# Fitting a helical minibinder to invasion associated locus B protein

This site on invasion associated locus B protein, from Alphaproteobacteria, is built mostly of beta strands, with nonpolar, polar and charged side chains lying close together. The problem for a 68-residue helical binder is to cover that surface while compensating any polar group it strips of water.

Target sequence: MHVNGHALRRLASCIGLGLYHSTALAQVAELQPTEEVFSDWRVLCQSAAQSTVCQMVQSVAVREDGPPVFLLSVSTDEDTGQSYAVMTVPVGVYLAPGIELNVDKRRPFKVLYEVCDQLGCHAGFRMDGDVLSAFRKGLEVRVRVWTARDKAVDFPVSLYGFTAAYERLS

Starting binder sequence: MVKKLIKVLEDLKKEAKDEDDKALLQELIDMGKEVKKNIDDGNPDPDAAARFMYRGGIAILFDPMSNQ

This is the structural model for those sequences.
Amino acid sequence: MHVNGHALRRLASCIGLGLYHSTALAQVAELQPTEEVFSDWRVLCQSAAQSTVCQMVQSVAVREDGPPVFLLSVSTDEDTGQSYAVMTVPVGVYLAPGIELNVDKRRPFKVLYEVCDQLGCHAGFRMDGDVLSAFRKGLEVRVRVWTARDKAVDFPVSLYGFTAAYERLS
Amino acid sequence: MVKKLIKVLEDLKKEAKDEDDKALLQELIDMGKEVKKNIDDGNPDPDAAARFMYRGGIAILFDPMSNQ
């Protein structure tokens, strides 16, 4: 949701043709996010006035139509060229070990949580150097999230389409 | 990037209908403005900037994605 009743009032309802509804929808579409799909990754761009923010995302859900239980987004700061990755999981996980990532057969690494809010618990890392190289060359990231001191869940995140999405992002 | 994210969050707040969503978006806007003020004053805080980018970026994804 985004642009609301102002754009809808421009439907010029007295005309009644579907093509005029298309004109009003075009105005709403200028304020809607855009989506481009690169295999298993998506690039989402949100616009406001002369500002646009784009992110590439991958998510995992228990139910096909349910909310994600894991979200991985990557964005690039256009001013510095530095890319950042952010992982978000539901509140209630065991925080101390962070999240463990393992790209294919490479050495695993951990990312500590930074902050929790009503959207979840967030852990961020720089997407550069050897990590970026691994994500661009890899097939899969195995993600481990702890749910208790002695209990964790593992799940795969596909890297198919990562490089294409990443290049579109920049 | 900080300035652009602030503007997007402000636009999302204007569109939000849930009071809890509006409150979250306002908190993030305030956080971003403080980050920007510190940068403009020559006293940047890179950790605060990162936290703003993480939280703000995720907030944008949840709202548009759940409504699409």
């Amino acid at each position: 949701m985004h642009v609301n009743g102002h754009a809808l009032r421009r439907l010029a309802s007295c005309i009644g043709l579907g093509l005029y509804h298309s004109t009003a929808l075009a105005q709403v579409a200028e304020l809607q996010p855009t989506e481009e799909v690169f295999s298993d990754w998506r690039v989402l761009c949100q616009s406001a006035a002369q500002s646009t923010v784009c992110q590439m995302v991958q998510s995992v859900a228990v139910r096909e139509d349910g909310p994600p239980v894991f979200l991985l987004s990557v964005s690039t700061d256009e001013d510095t060229g530095q890319s950042y990755a952010v992982m978000t999981v539901p509140v209630g996980v065991y925080l101390a070990p962070g999240i463990e990532l393992n790209v294919d057969k490479r050495r695993p690494f951990k990312v500590l949580y930074e902050v929790c809010d009503q959207l979840g618990c967030h852990a961020g890392f720089r997407m550069d150097g050897d990590v970026l190289s691994a994500f661009r060359k890899g097939l899969e990231v195995r993600v481990r999230v702890w749910t208790a001191r002695d209990k964790a869940v593992d799940f795969p995140v596909s890297l198919y389409g990562f490089t294409a999405a990443y290049e579109r992002l920049s | 990037m900080v300035k652009k994210l602030i503007k997007v969050l402000e636009d999302l707040k204007k569109e939000a209908k849930d009071e809890d969503d509006k409150a979250l978006l306002q908190e993030l806007i305030d956080m971003g403005k403080e980050v920007k003020k510190n940068i403009d004053d020559g006293n940047p805080d890179p950790d605060a900037a990162a936290r703003f980018m993480y939280r703000g970026g995720i907030a944008i994804l949840f709202d548009p994605m759940s409504n699409q």

All structures and binding outcomes here are computer predictions, not measurements. Each design is made by mutating the binder in the best design so far, and is compared with it.

## 1. Asp11Gln

Binder Asp11, in helix 1, rests against target Ala48. With Asp11Gln, predicted binding comes out stronger than for the starting design.

Gln11 keeps that contact and reaches target Leu31; a longer, neutral side chain probably suits these nonpolar neighbours. The binder also shifts, pairing its Asp47 with target Arg126. The mutation is kept.

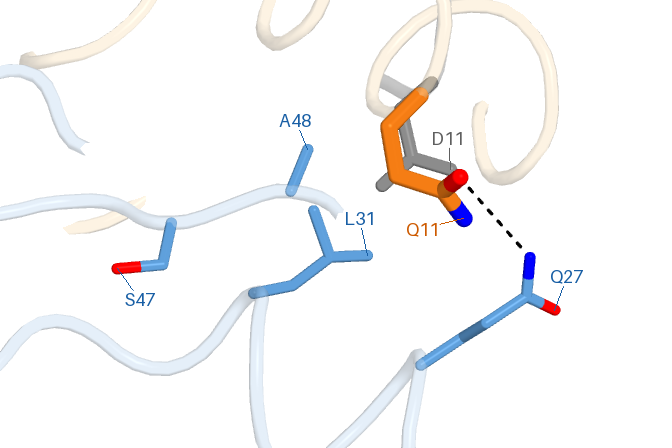
Asp11Gln, with the old side chain gray, the new one orange, and target residues including Leu31 and Ala48 blue. In every panel, a dashed line is a polar contact in that particular model; only those that persist from model to model count as bonds in the text.

## 2. Leu24Ala and Leu61Pro

Leu24, in helix 2, touches target Gln118 and Leu119; Leu61, in helix 3, lies on target Leu44, Gln55 and Val57. Once both mutations are introduced, the modelled interaction weakens sharply.

No reliable bound arrangement emerges. Proline may disrupt the helix and alanine may sacrifice packing, but their effects cannot be separated.

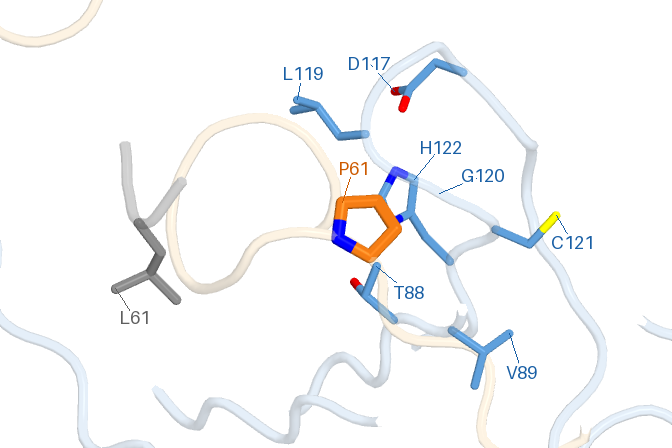
Leu61Pro, laid onto the earlier design's pose, with target Thr88, Leu119 and His122.

## 3. Asp20Asn

Asp20, in helix 2, grazes target Gln118. Following Asp20Asn, the binder is expected to hold the target less tightly.

Asn20 has no lasting partner, and the binder shifts, drawing its Val8 off target Gln46. The contacts offer no clear reason why this charge matters.

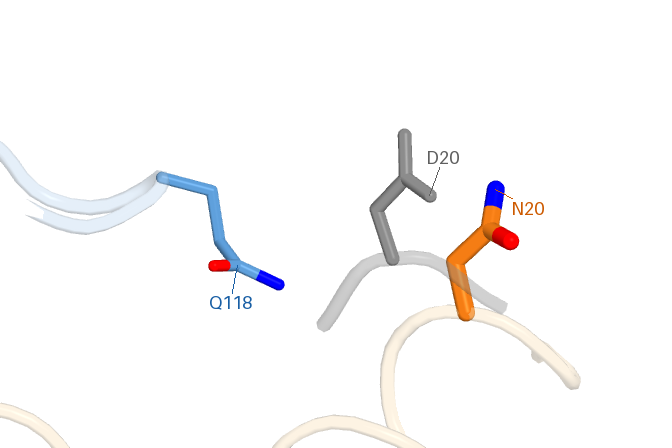
Asp20Asn beside target Gln118.

## 4. Leu5Met

Leu5, in helix 1, only just reaches target Val53. With Leu5Met, computed binding is stronger than for the best design so far.

Met5 settles against that valine, while binder Ile60 trades it for target Gln46. Methionine's flexible, unbranched chain plausibly spans the gap better. It is carried forward.

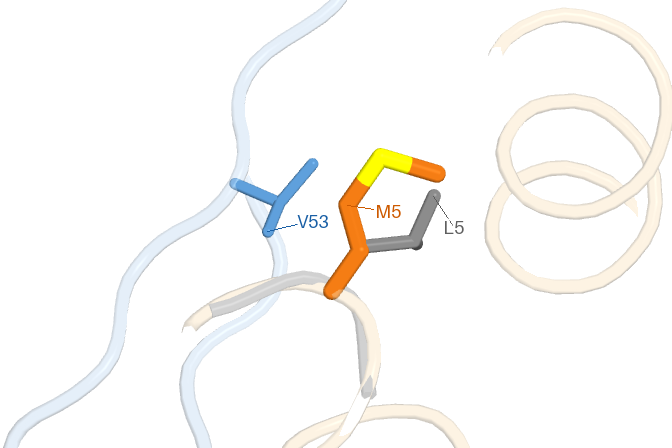
Leu5Met beside target Val53.

## 5. Asp47Trp

Asp47, in helix 3, forms a salt bridge with target Arg126. Once Asp47Trp is introduced, the predicted interaction becomes far weaker.

The binder cannot be placed with confidence. Losing the charge pair is a likely cause, perhaps compounded by tryptophan's bulk.

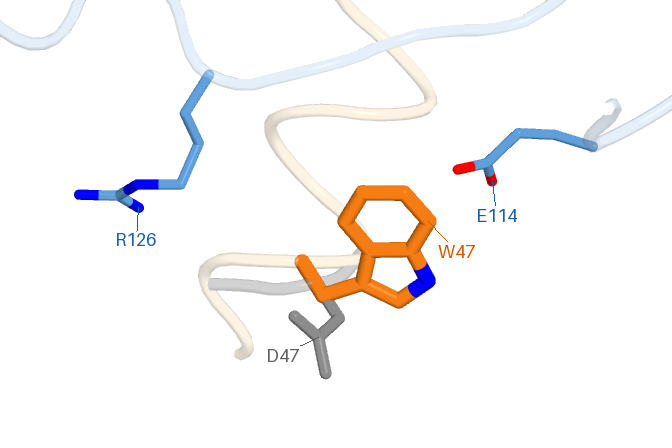
Asp47Trp with target Glu114 and Arg126.

## 6. Glu15Asn and Tyr54Lys

Glu15, in helix 1, touches target Leu31. Tyr54, in helix 3, covers a patch including target Tyr84, Val86 and Gly124, and hydrogen-bonds to the target's Phe125 backbone. Following both mutations, the binder is predicted to bind much less tightly.

No dependable pose results. Lysine's charge may be costly on that largely nonpolar patch, though Asn15 could contribute.

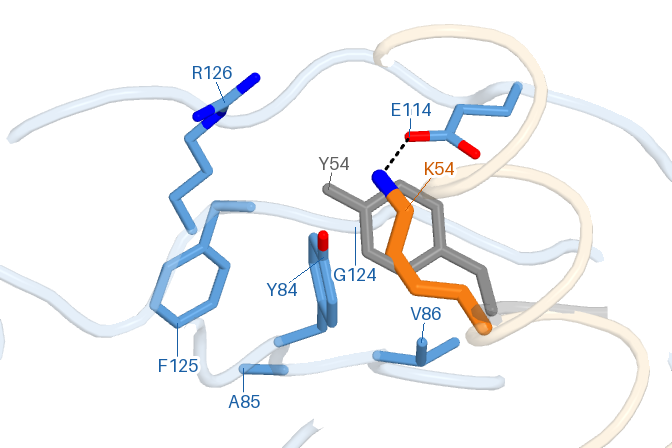
Tyr54Lys with target Tyr84, Val86, Glu114 and Phe125.

## 7. Lys4Arg and Met5Lys

In helix 1, Lys4 touches target Ser51 and pairs with target Glu78, while Met5 leans on target Val53. With Lys4Arg and Met5Lys, modelled binding comes out far weaker.

Arg4 preserves the salt bridge, but Lys5 merely brushes target Val53 and Ser75, and the pose moves. Lost nonpolar packing is a plausible cause, although neither mutation is tested alone.

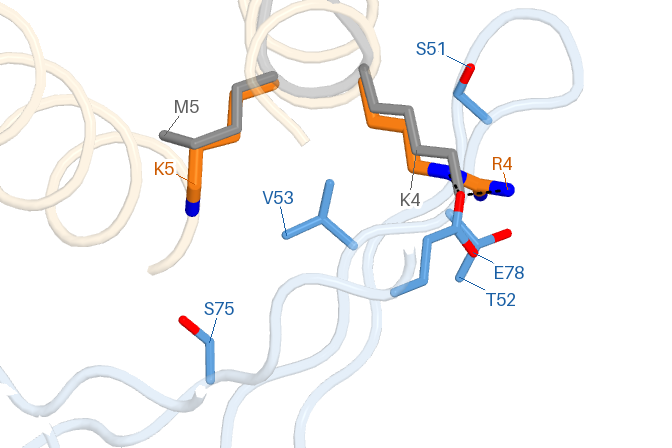
Lys4Arg and Met5Lys near target Ser51, Val53 and Glu78, with the old binder laid onto the new pose.

## 8. Ile58Gln

Ile58, in helix 3, nestles among target Val86, Leu119 and His122. Once Ile58Gln is introduced, the computed interaction weakens greatly.

Gln58 hydrogen-bonds to target Ser73 and Thr88 but leaves target Leu119. New hydrogen bonds need not be a gain: these probably fail to repay the cost of taking an amide out of water.

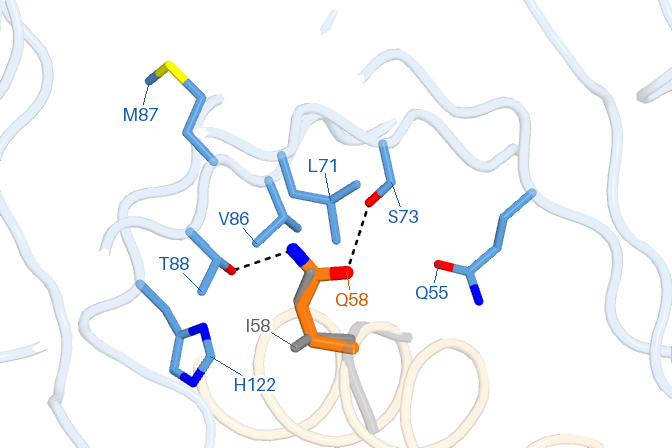
Ile58Gln among target Ser73, Val86, Thr88 and His122.

## 9. Asp47Trp and Ile58Ser

Asp47 pairs with target Arg126, and Ile58 sits against target Val86, Leu119 and His122. Following these mutations, the binder's expected grip is much looser.

In a shifted pose, Trp47 skims target Glu114 and Ser58 hydrogen-bonds to target Thr88 and His122. The salt bridge and nonpolar packing are both gone. Since Asp47Trp is damaging alone, serine's share is uncertain.

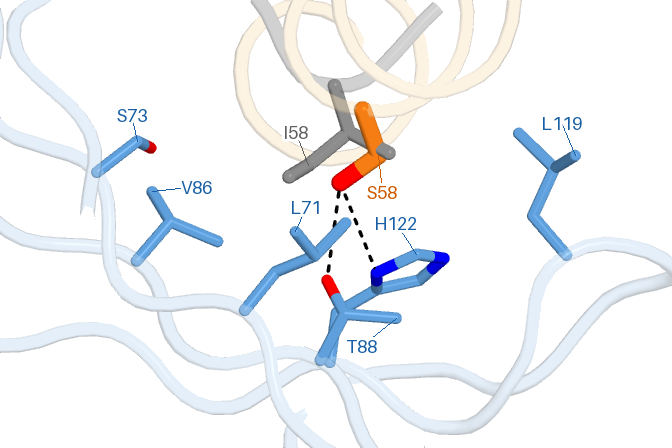
Ile58Ser among target Val86, Thr88, Leu119 and His122.

## 10. Leu12Val

Leu12, in helix 1, lies against target Leu31. With Leu12Val, predicted binding falls far below that of the best design so far.

Val12 loses that partner, only grazing target Gln46 as the binder moves. Valine is probably too short, and its beta branching is also less favorable in a helix.

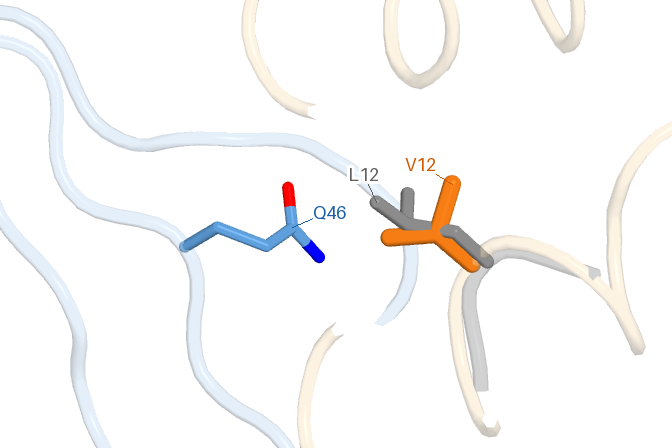
Leu12Val near target Gln46, with the old binder laid onto the new pose.

## 11. Glu15Arg and Ala59Val

Glu15 rests on target Leu31, and Ala59, in helix 3, lightly touches target Leu119. Once both are mutated, the modelled interaction weakens.

The new side chains keep those contacts, but binder Leu24 and Ile58 lose target Leu119. That may explain the decline, without showing which mutation is responsible.

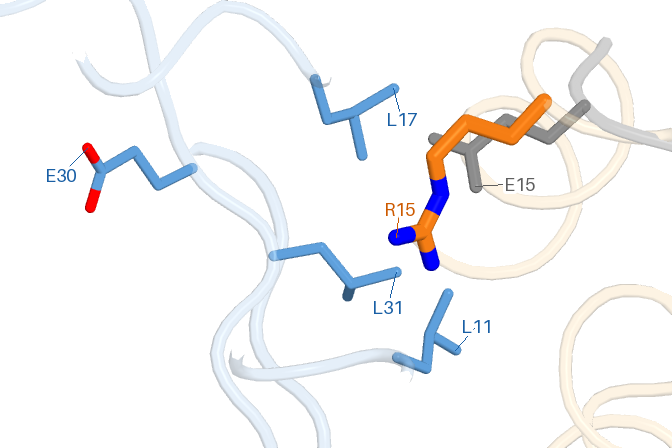
Glu15Arg near target Glu30 and Leu31.

## 12. Val8Asn

Val8, in helix 1, presses against target Gln46. Following Val8Asn, the binder is predicted to attach far less tightly.

No convincing complex forms in the model. Although the partner is polar, this spot seems to need nonpolar packing; asparagine may also destabilize the helix.

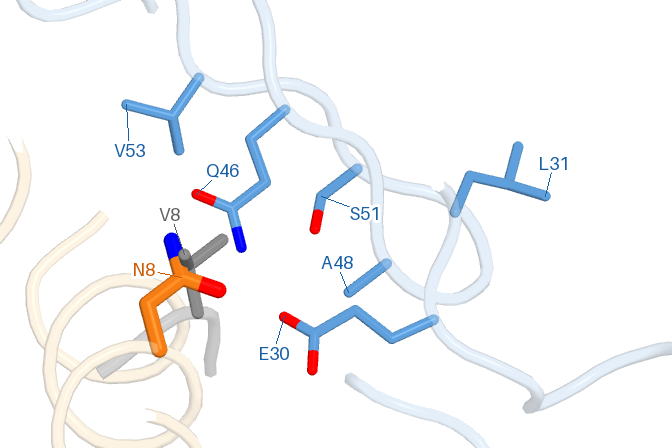
Val8Asn with target Leu31, Gln46, Ala48 and Val53.

## 13. Ala50Asp

Ala50, in helix 3, touches target Tyr84. With Ala50Asp, computed binding comes out about equal to the best design so far.

Asp50 hydrogen-bonds to that tyrosine and pairs with target Arg126, which loses binder Asp47. One salt bridge apparently just replaces another. Ala50 stays.

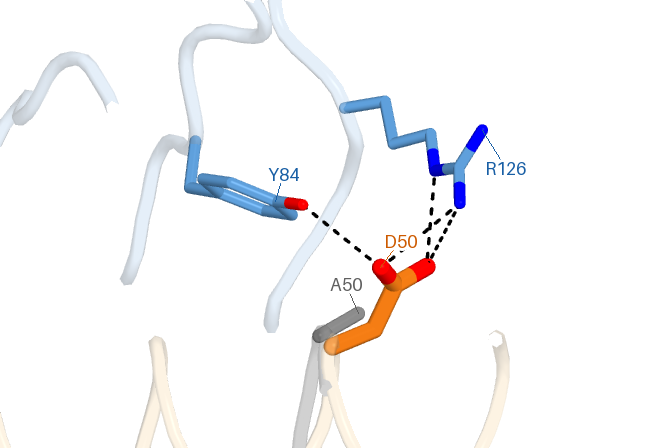
Ala50Asp with target Tyr84 and Arg126.

## 14. Ile58His

Ile58 occupies the space by target Val86, Leu119 and His122. Once Ile58His is introduced, the predicted interaction weakens severely.

His58 meets target Leu71, Thr88, Leu119 and His122 but loses target Val86, and the pose shifts. A flat, polar ring seems a poor substitute for an aliphatic chain here.

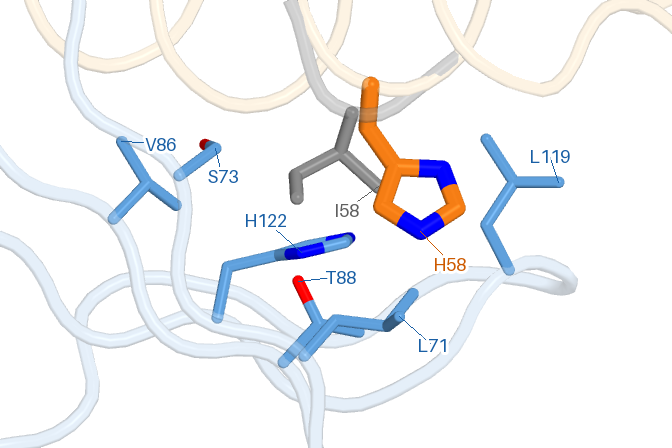
Ile58His among target Leu71, Val86, Thr88 and His122.

## 15. Ala49Arg and Phe62Met

In helix 3, Ala49 has no consistent partner, while Phe62 covers target Leu71 and Leu119. Following Ala49Arg and Phe62Met, the binder is expected to bind more tightly.

Arg49 forms a salt bridge with target Asp77, which binder Met53 now touches too, and Met62 retains both leucines. The new charge pair may help, but its effect is not isolated. Both mutations are kept.

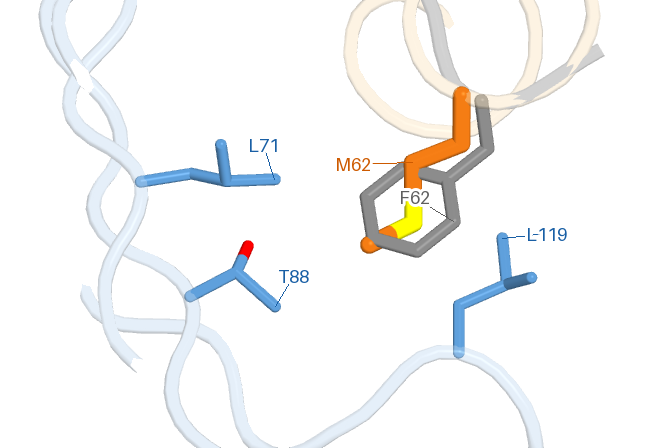
Phe62Met with target Leu71, Thr88 and Leu119.

## 16. Asp63Ser and Pro64Val

Late in helix 3, Asp63 skims target Leu31 and Gln46, and Pro64 scarcely meets the same glutamine. With Asp63Ser and Pro64Val, modelled binding comes out stronger.

Ser63 hydrogen-bonds to target Gln46, and Val64 fits against target Pro33, Leu44 and Gln46. Closer contact and perhaps a more regular helix could explain the joint gain. Both are carried forward.

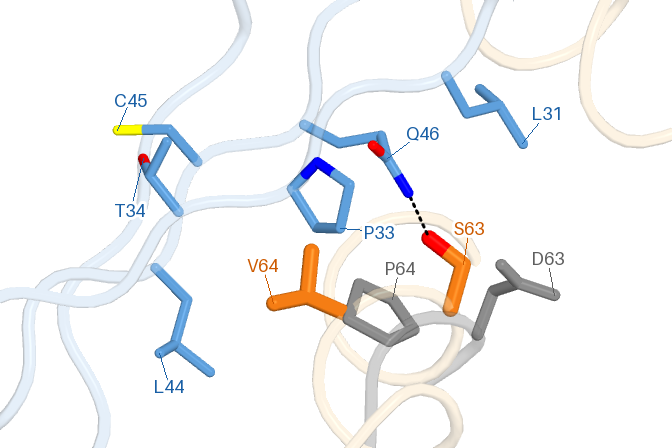
Asp63Ser and Pro64Val with target Pro33, Leu44 and Gln46.

## 17. Tyr54Leu

Tyr54 spans target Tyr84, Val86, Glu114, Gly124 and Phe125, hydrogen-bonding to the backbone of the last. Once Tyr54Leu is introduced, the computed interaction persists at about the same strength.

Leu54 contacts target Val86, Glu114 and His122 without that hydrogen bond, suggesting that hydrophobic bulk is enough here. Tyr54 stays.

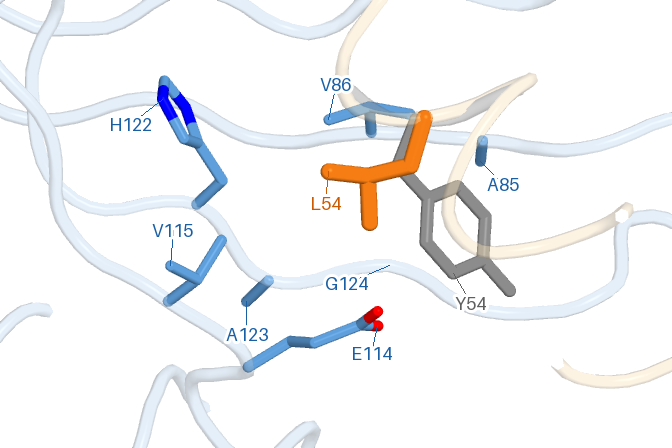
Tyr54Leu with target Val86, Glu114 and His122.

## 18. Arg51Gln

Arg51, in helix 3, makes glancing contact with target Glu114. Following Arg51Gln, the binder is predicted to bind about as tightly as the best design so far.

Gln51 hydrogen-bonds to that glutamate, perhaps offsetting the loss of a loose charge attraction. The mutation is not kept.

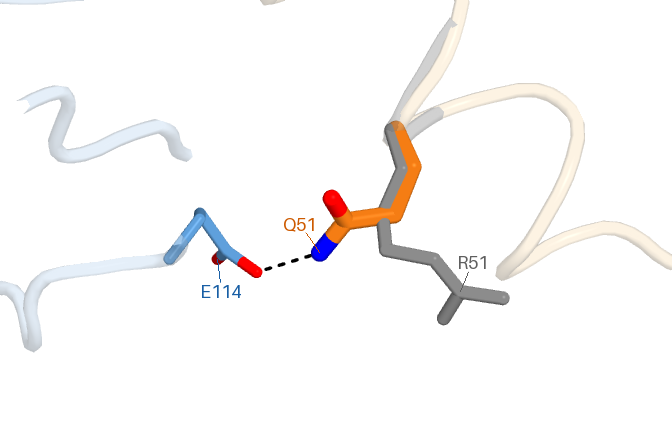
Arg51Gln beside target Glu114.

## What this target wants

Design 16 is the best overall, with far stronger predicted binding than the start and a confidently modelled interface. It carries Leu5Met, Asp11Gln, Ala49Arg, Phe62Met, Asp63Ser and Pro64Val.

Final binder sequence: MVKKMIKVLEQLKKEAKDEDDKALLQELIDMGKEVKKNIDDGNPDPDARARFMYRGGIAILMSVMSNQ

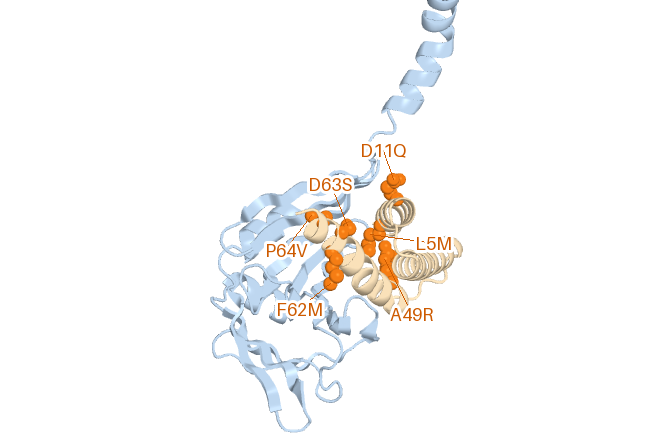
The final complex, with the target pale blue, the binder pale orange, and side chains that differ from the start as orange spheres.

The predictions favor a hydrophobic face on helix 3: isoleucine at 58 and tyrosine or leucine at 54 around target Val86, with binder Leu61 on target Leu44 and Val57. On helix 1, they favor methionine at 5 against target Val53, valine at 8 against target Gln46, and glutamine at 11 and leucine at 12 reaching target Leu31.

Around this packing, they favor an acid at 47 or 50 facing target Arg126, and aspartate over asparagine at 20. Binder Arg49 with Met62, and Ser63 with Val64, are supported only as pairs. The predictions disfavor polar replacements at 8 and 58, even when these add hydrogen bonds, along with valine at 12 and tryptophan at 47. Lysine at 5 or 54 and proline at 61 also look best avoided, though each appears only alongside another mutation.